Researcher: The target is a bacterial NYN domain-containing protein, with this sequence: MKRLNVYIDGFNLYFGMVNSGLSSCKWLDVQSLAMNIKSDSHILNETKYFTSRISNNPDKQKRQNIYLEALQTTSISIMYGQFRNQPMKCTQCSYFWYDSKEKMTDVNIATSMMTDAFTDNFDVAFLISGDSDLVPPVAAIRSLFPQKEIWVVLPPGRESNALKKVASGSFVLGKKKLQQSQLPNEVTSKYGMVLKKPPSWC

The starting nanobody, numbered sequentially along its chain like the target, is: QVQLVESGGGLVQPGGRLRLSCAASGFIFSRAVMQWYRQSPGTERELVAAIGSTGKITDYGDSVKGRFTISRDNAKTTVYLEMNSLKPEDTATYYCSADRRSKNYWGRGTQVTVSS

Co-folded model of the target and the binder:
């Protein structure tokens, strides 16, 4: 059987569900999802979830913190990006401000996949993302390690023809798989606290 | 030369416990996914448990979830199966298996018998 690593672009998957009418699936157990989408010829080795912390919206931050804490009760690895302040300017006045922008998620995905390929940590990789900015690392791994497979798993509504062209194969992540891969409504944290699915995520 | 050597099998009463060990050599253990399979006479081998190369990701067959625990020690190149609340249905030959670079390796197996 082939060793499978799963690399998940957290926000790309999240917005894929939201923009495709699947907001009820946001309480997603990504470890269960990885188990549910692999083939019988695969043995799951690692699941890596790439995201960044929300810092400029207290309500969204609270919901994200609950979700990330629930995910920490599973066996996945959570990889965080960094925020950078981005200067913004009013086009009609001289007003100037800073806005926090998430950066480095694509770099972290690319670096993690390249590192794992060079150190021979997988035979097959699933990239769950429709972000065409990830074409270069997929193409590079396929060129450098032609015996390794990279499969692109496209979130709902997140199609990328560019990714499909450089990948070993692709498929669209279905509604049924998302519905089958939900966390329990209540999850006991590593610290003994009860985490509840946010009411707005129902 | 790849070697997988299972140990810790035996006869145990229903409700009992056993710990299986699999000592591995002849490959880069820290790059392999390790597995336990079992087979009863006249049946196909079935997956009991699997563990990823770092020990973080585990998977279990439905009939053993909550009763069996797979673990690994990469420094000792050994994989373990802790078996609790054993049932007569768990009677089988248990095999250690390793997957690396699309190659699959098997041990010779160890017998587990659950009977009064």
């Amino acid at each position: 059987m082939k060793r499978l690593n799963v690399y998940i672009d957290g926000f790309n998957l999240y917005f894929g569900m939201v923009n495709s009418g699947l907001s009820s699936c946001k309480w997603l157990d990504v470890q269960s999802l990885a188990m549910n989408i692999k083939s019988d010829s695969h043995i799951l080795n690692e699941t890596k979830y790439f995201t960044s912390r929300i810092s400029n919206n207290p309500d969204k931050q609270k919901r994200q913190n609950i979700y990330l804490e629930a995910l920490q009760t599973t066996s996945i690895s959570i990889m965080y990006g960094q925020f950078r302040n981005q200067p913004m300017k009013c086009t009609q006045c001289s007003y100037f401000w800073y806005d926090s922008k998430e950066k480095m998620t694509d770099v972290n995905i690319a670096t993690s996949m390249m590192t794992d390929a060079f150190t021979d940590n997988f035979d097959v990789a699933f990239l769950i993302s429709g972000d065409s900015d990830l074409v270069p690392p997929v193409a590079a791994i396929r060129s450098l390690f032609p015996q390794k497979e990279i499969w692109v798993v496209l979130p709902p509504g997140r199609e990328s023809n560019a990714l499909k062209k450089v990948a070993s194969g692709s498929f669209v992540l279905g509604k049924k798989k998302l519905q089958q891969s939900q966390l329990p409504n209540e999850v006991t944290s590593k610290y003994g606290m009860v985490l509840k699915k946010p009411p707005s995520w129902c | 030369q790849v070697q997988l050597v299972e140990s810790g099998g035996g006869l145990v009463q229903p409700g009992g416990r056993l710990r299986l060990s699999c000592a591995a050599s002849g490959f880069i253990f820290s790059r392999a996914v390790m597995q336990w399979y079992r087979q009863s006479p006249g049946t196909e081998r079935e997956l009991v448990a699997a563990i990823g190369s770092t020990g973080k990701i585990t998977d279990y067959g439905d009939s053993v979830k909550g009763r069996f625990t797979i673990s690994r020690d990469n420094a000792k190149t050994t994989v373990y199966l802790e078996m609790n609340s054993l049932k007569p249905e768990d009677t089988a030959t248990y095999y250690c298996s390793a997957d690396r670079r699309s190659k699959n390796y098997w041990g010779r197996g160890t017998q587990v018998t659950v009977s009064s």

Modeller: All structures and binding effects here are computed, so experiments might show something different.

Researcher: Should Gly52Ser, in the binder's CDR2, be avoided?

Modeller: Yes, predicted binding drops sharply. Glycine only grazes the target's Leu44 and Asn45. Serine presses against Asn45, while the binder's Arg31, Lys56 and Ile57 all lose contacts. Even a small side chain may be enough to unseat the loop here.

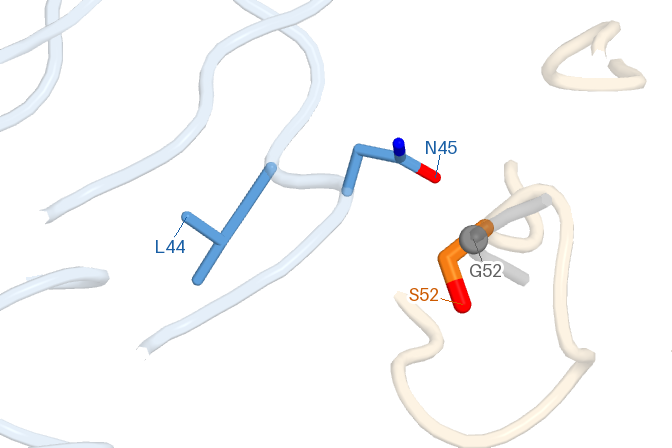
Gly52Ser beside the target's Leu44 and Asn45, with the old side chain gray, the new one orange and target residues blue. Only one of the repeated predictions is pictured each time, with dashes for its possible hydrogen bonds; a bond that most other predictions lack is treated as absent in the text.

Researcher: What does Val33Tyr in CDR1 do to the strength of the complex?

Modeller: It is predicted to weaken it greatly. Valine rests against the target's Arg3, Ile43 and Asn45. With tyrosine there is no reliable placement of the binder, so the new contacts are unknown. The ring is probably too large for the space valine fills.

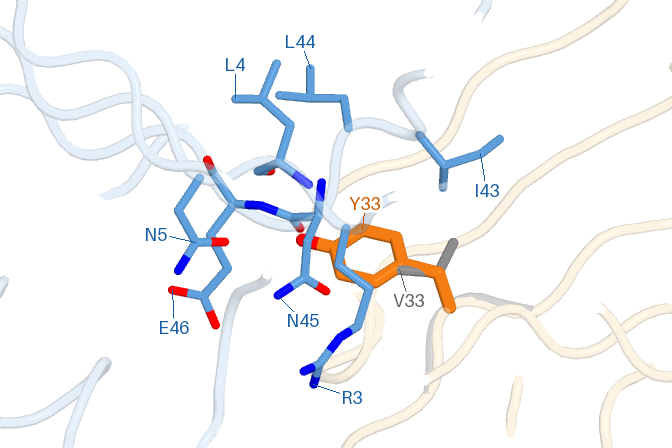
Val33Tyr laid onto the earlier design's pose, near the target's Arg3, Ile43 and Asn45.

Researcher: Would Ile57Ala in CDR2 be a gain or a loss for binding?

Modeller: A predicted loss. Isoleucine lies across the target's Leu44, Asn45, Glu46 and Ser75, whereas alanine reaches only Leu44 and Asn45. The binder's Arg31 also loses its backbone hydrogen bond to the target's Arg3 and its packing against Asn121. A lone methyl group seems too little to cover this patch.

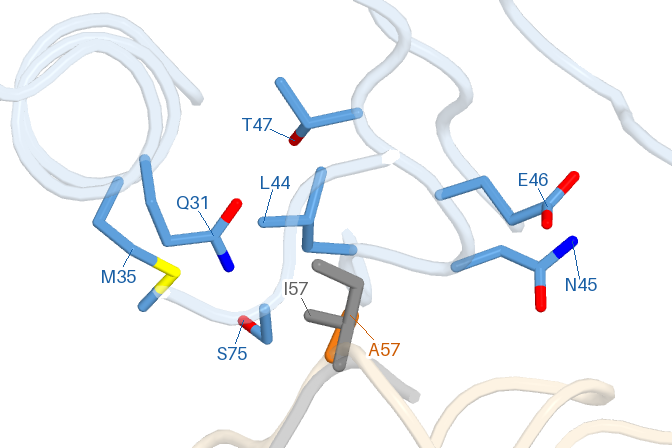
Ile57Ala with the target's Leu44, Asn45, Glu46 and Ser75.

Researcher: Is Asp59Tyr, also in CDR2, likely to be harmful?

Modeller: No, it is predicted to be neutral. Aspartate sits against the target's helical Met35. Tyrosine keeps that contact, reaches Ile43 and hydrogen-bonds to the backbone of Leu44. There appears to be room for a ring, but the added contacts bring no clear benefit, so Asp59 stays.

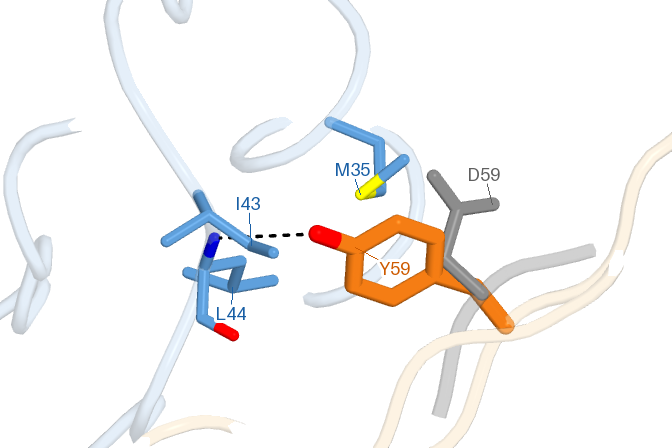
Asp59Tyr with the target's Met35, Ile43 and Leu44.

Researcher: Is Ser102Gln in CDR3 tolerated without loss of affinity?

Modeller: Yes, with predicted affinity about unchanged. Serine just brushes the target's Met1, Lys2 and Asp123. The longer glutamine leans on Lys2 and hydrogen-bonds to the backbone of the target's Gln147, but the binder's Arg31 stops packing against Asn121. These changes may offset each other, and the mutation is not kept.

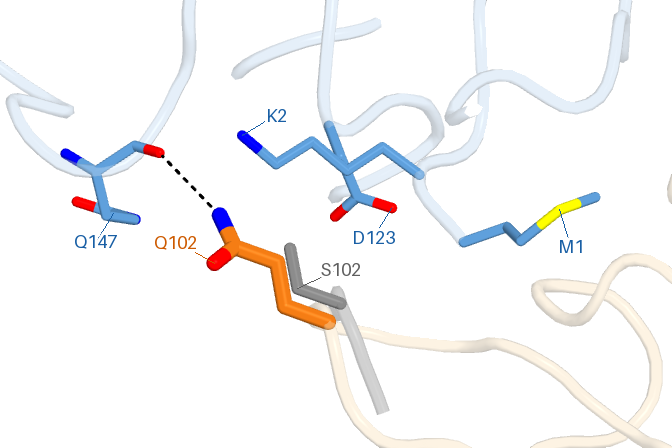
Ser102Gln among the target's Met1, Lys2, Asp123 and Gln147.

Researcher: Does Arg31Glu in CDR1 make this a weaker binder?

Modeller: Yes, it is expected to be weaker. Arginine hydrogen-bonds to the target's Asn121 and the backbone of Thr119. Glutamate retains only the backbone bond to Arg3 and brings a negative charge close to the target's Asp120, which loses its salt bridge with the binder's Arg100. Repulsion plausibly outweighs the new contacts made by the binder's Ile57 and Ser102. The starting nanobody remains the best design so far.

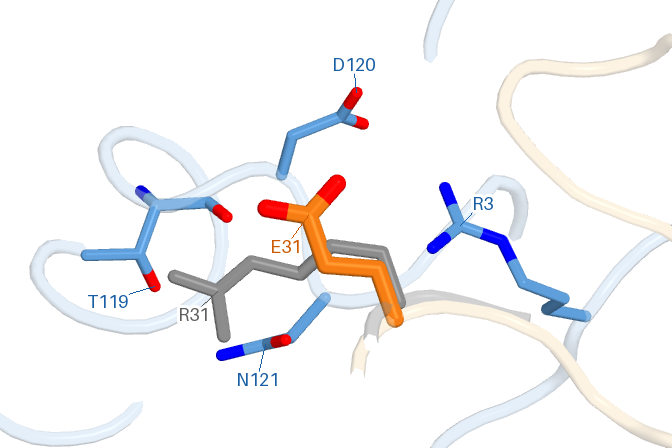
Arg31Glu with the target's Arg3, Thr119, Asp120 and Asn121.

Researcher: Should Arg101Asn in CDR3 be avoided?

Modeller: Not necessarily; it is neutral in the predictions. Arginine lies against the target's Asp120, and asparagine hydrogen-bonds to it instead. The binder's Arg31 and Ile57 lose their packing against the target's Asn121 and Ser75, respectively. A positive charge seems dispensable here, but with nothing gained, Arg101 stays.

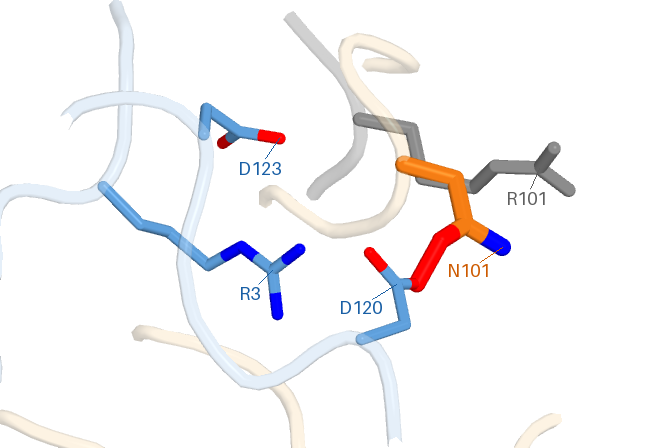
Arg101Asn near the target's Arg3, Asp120 and Asp123.

Researcher: How does Ile57Val affect the strength of the complex?

Modeller: It strengthens the modelled complex, and this mutant becomes the best design so far. Valine gives up isoleucine's contact with the target's Ser75 but still covers Leu44, Asn45 and Glu46. Elsewhere, the binder's Asp99 gains packing against the target's Ile43, while Arg31 loses it against Asn121. Valine may let the binder settle more closely while preserving the coverage of Glu46 that alanine lacks.

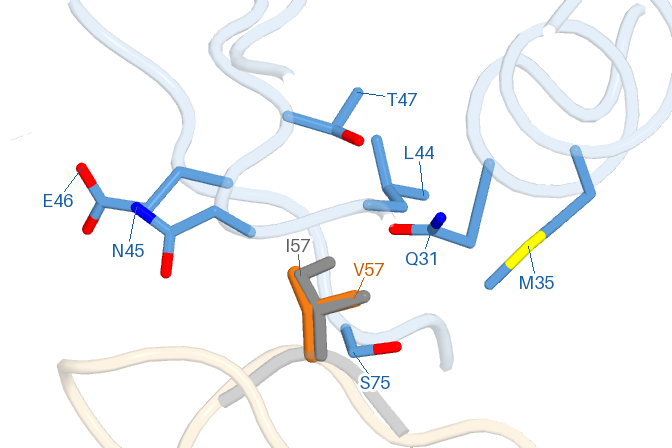
Ile57Val with the target's Leu44, Asn45, Glu46 and Ser75.

Researcher: With Val57 in place, would Thr58Leu next door be a gain or a loss?

Modeller: A large predicted loss. Threonine makes only glancing contact with the target's Met35 and Ser75, and the leucine mutant has no dependable bound arrangement. Such light contacts don't explain the result. Perhaps threonine, whose branched side chain favors an extended backbone, helps hold CDR2 in shape.

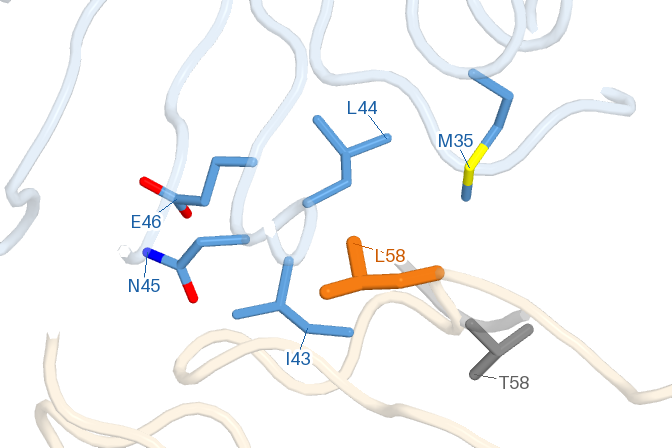
Thr58Leu laid onto the earlier design's pose, with the target's Met35 and Ile43 through Glu46.

Researcher: Is Val57Phe likely to harm binding?

Modeller: Yes, the prediction is that it does. Phenylalanine keeps the target's Leu44 and Asn45, loses Glu46 and reaches Gln31 and Ser75, and the whole binder shifts. The binder's Gln35 and Ala50 move from the target's Ile43 to Met1, and Val33 comes off Asn45. A new salt bridge between the binder's Lys56 and the target's Glu46 does not rescue it. The ring seems to fit only by displacing the rest of the interface.

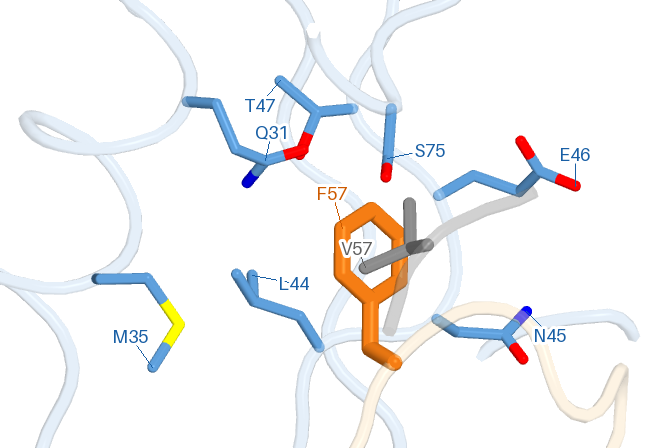
Val57Phe with the target's Gln31, Leu44, Asn45, Glu46 and Ser75.

Researcher: Is Gly52Asn tolerated without loss of affinity?

Modeller: No, predicted affinity falls steeply. Where glycine skims the target's Leu44 and Asn45, asparagine leaves the binder without a trustworthy pose. Together with the serine result, this suggests that the position has no room for a side chain, or needs a backbone shape that glycine adopts most easily.

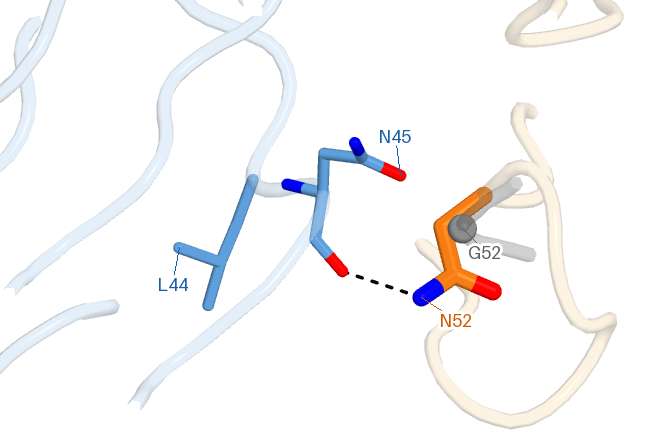
Gly52Asn beside the target's Leu44 and Asn45.

Researcher: Does Ser102Ala make the nanobody a weaker binder?

Modeller: No, computed binding is about the same. Alanine, like serine, only brushes the target's Met1, Lys2 and Asp123, though the binder's Lys56 loses a hydrogen bond to the target's Ser77. Since glutamine is neutral too, this side chain appears to matter little. Serine is retained.

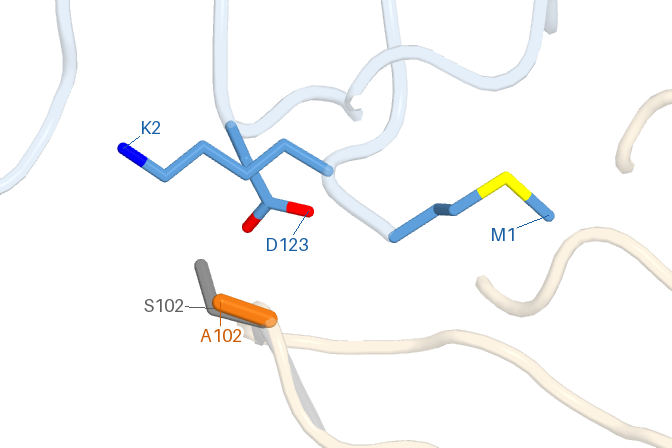
Ser102Ala near the target's Met1, Lys2 and Asp123.

Researcher: Should Arg31Asn be avoided?

Modeller: No, it boosts predicted binding. The backbone hydrogen bond to the target's Arg3 survives, and where arginine bonds to the backbone of Thr119, asparagine bonds to that of Asp120. A short, neutral amide may suit this loop because it offers hydrogen bonds without arginine's flexibility or glutamate's repulsion. The best design so far now carries Ile57Val + Arg31Asn.

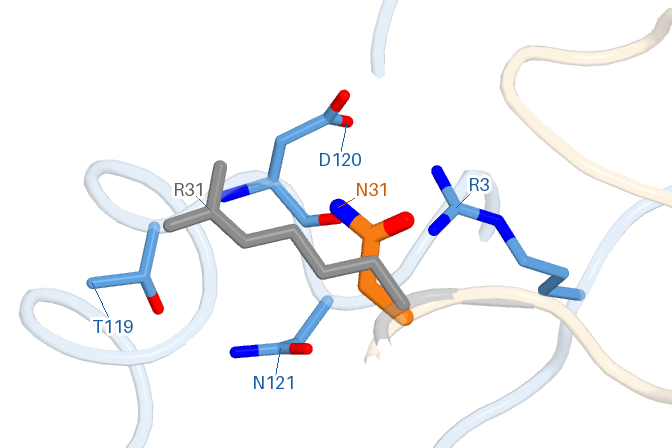
Arg31Asn with the target's Arg3, Thr119, Asp120 and Asn121.

Researcher: What does Ser53Asp in CDR2 do to the strength of the complex?

Modeller: It weakens the modelled complex severely. Serine hydrogen-bonds to the target's Asn45 through both its backbone and its side chain. The aspartate mutant cannot be placed with confidence, so any reason is an inference. A larger, charged group could disrupt that close pairing and be repelled by the target's nearby Glu46.

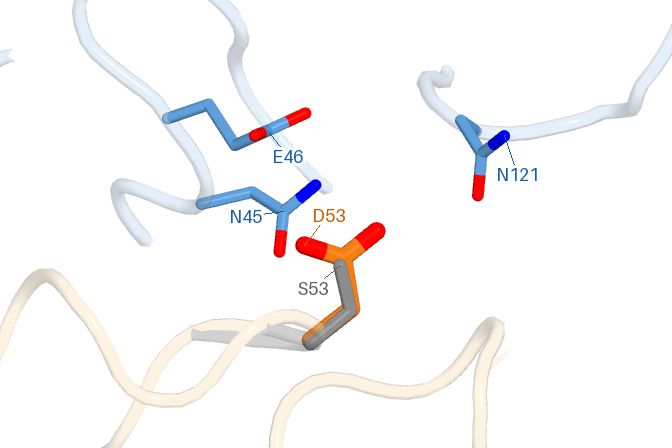
Ser53Asp laid onto the earlier design's pose, near the target's Asn45, Glu46 and Asn121.

Researcher: Would Arg100Val in CDR3 be a gain or a loss?

Modeller: Neither one, according to the predictions. Arginine forms a salt bridge with the target's Asp120. Valine gives that up and hardly reaches the target's Arg3, while the binder's Ser102 gains a hydrogen bond to the target's Asp123. The bridge may be worth little, possibly because it also brings arginine near the positive Arg3. Arg100 stays.

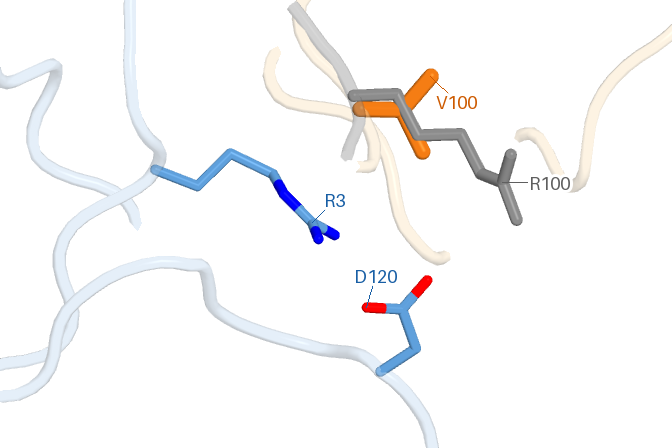
Arg100Val with the target's Arg3 and Asp120.

Researcher: Is Val57Ser likely to be harmful?

Modeller: Yes, it is predicted to be very harmful. Serine trades valine's packing against the target's Leu44, Asn45 and Glu46 for a hydrogen bond to Gln31. The binder's Lys56, Asp99 and Ser102 also lose contacts, with the target's Ile76, Met1 and Asp123 respectively. Taken together, the mutants here point to a need for moderate nonpolar bulk, which a hydroxyl cannot supply.

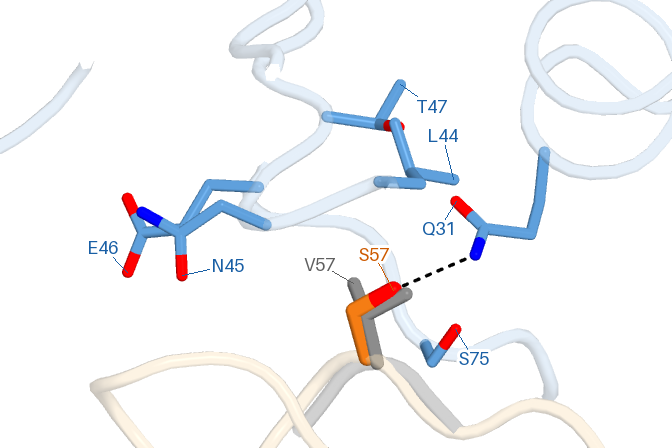
Val57Ser with the target's Gln31, Leu44, Asn45 and Glu46.

Researcher: Is Asp99Leu in CDR3 tolerated without loss of affinity?

Modeller: Yes, and predicted affinity even improves, so it is kept. Aspartate touches the target's Met1 and Ile43 and hydrogen-bonds to the Met1 backbone. Leucine gives up that bond but nestles against Met1, Lys2, Arg3 and Ile43. Methionine, isoleucine and the carbon stems of the basic residues probably suit a hydrophobic partner better than a partly buried charge.

Elsewhere, the binder's Asn31 gains packing against the target's Asn121, and Arg101 exchanges packing against Asp120 for a backbone hydrogen bond to Asp123. The binder's Gln35 comes away from the target's Ile43.

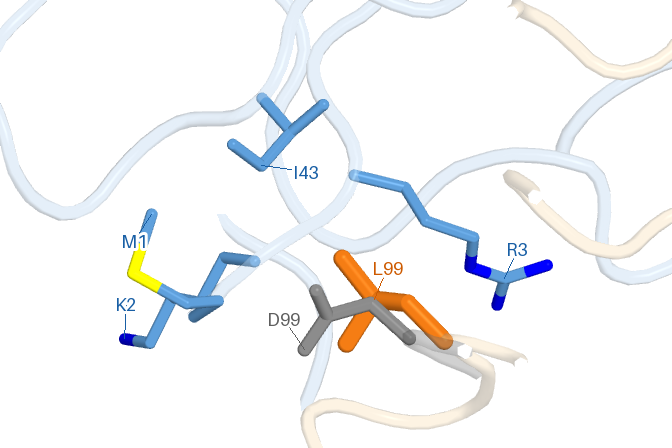
Asp99Leu among the target's Met1, Lys2, Arg3 and Ile43.

Researcher: Which design comes out best overall?

Modeller: The one with Arg31Asn + Ile57Val + Asp99Leu. It is predicted to bind far better than the starting nanobody, with a confidently modelled interface. Its sequence is: QVQLVESGGGLVQPGGRLRLSCAASGFIFSNAVMQWYRQSPGTERELVAAIGSTGKVTDYGDSVKGRFTISRDNAKTTVYLEMNSLKPEDTATYYCSALRRSKNYWGRGTQVTVSS

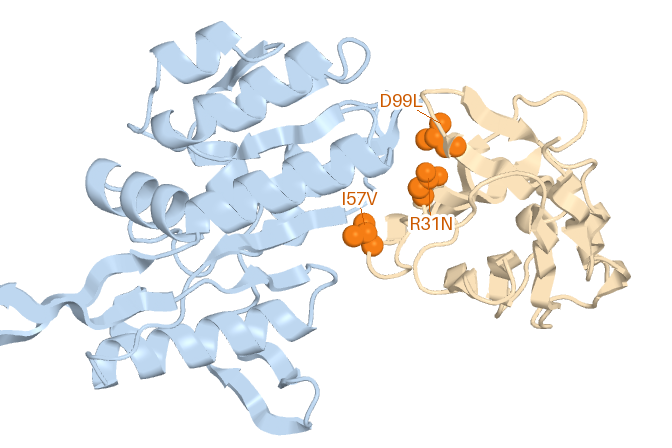
The whole final complex, with the target pale blue, the binder pale orange and the side chains changed by Arg31Asn + Ile57Val + Asp99Leu as orange spheres.

Researcher: What does this target want from a binder?

Modeller: The predictions favor a close fit along the target's Ile43 through Glu46. On the binder, that means a compact valine at 33, glycine at 52, serine at 53 to pair with the target's Asn45, and a modest branched hydrophobic residue at 57, where valine fares best. They also favor leucine at binder position 99, against the target's N-terminus and Ile43, and neutral asparagine at 31, hydrogen-bonding to the target's loop around Asp120.

Binder positions 59, 100, 101 and 102 look more forgiving, and extra contacts at 59 or 102 bring no clear predicted gain. The changes to avoid are aromatic rings at 33 or 57, very small residues at 57, side chains at 52, acidic residues at 31 or 53, and leucine in place of Thr58.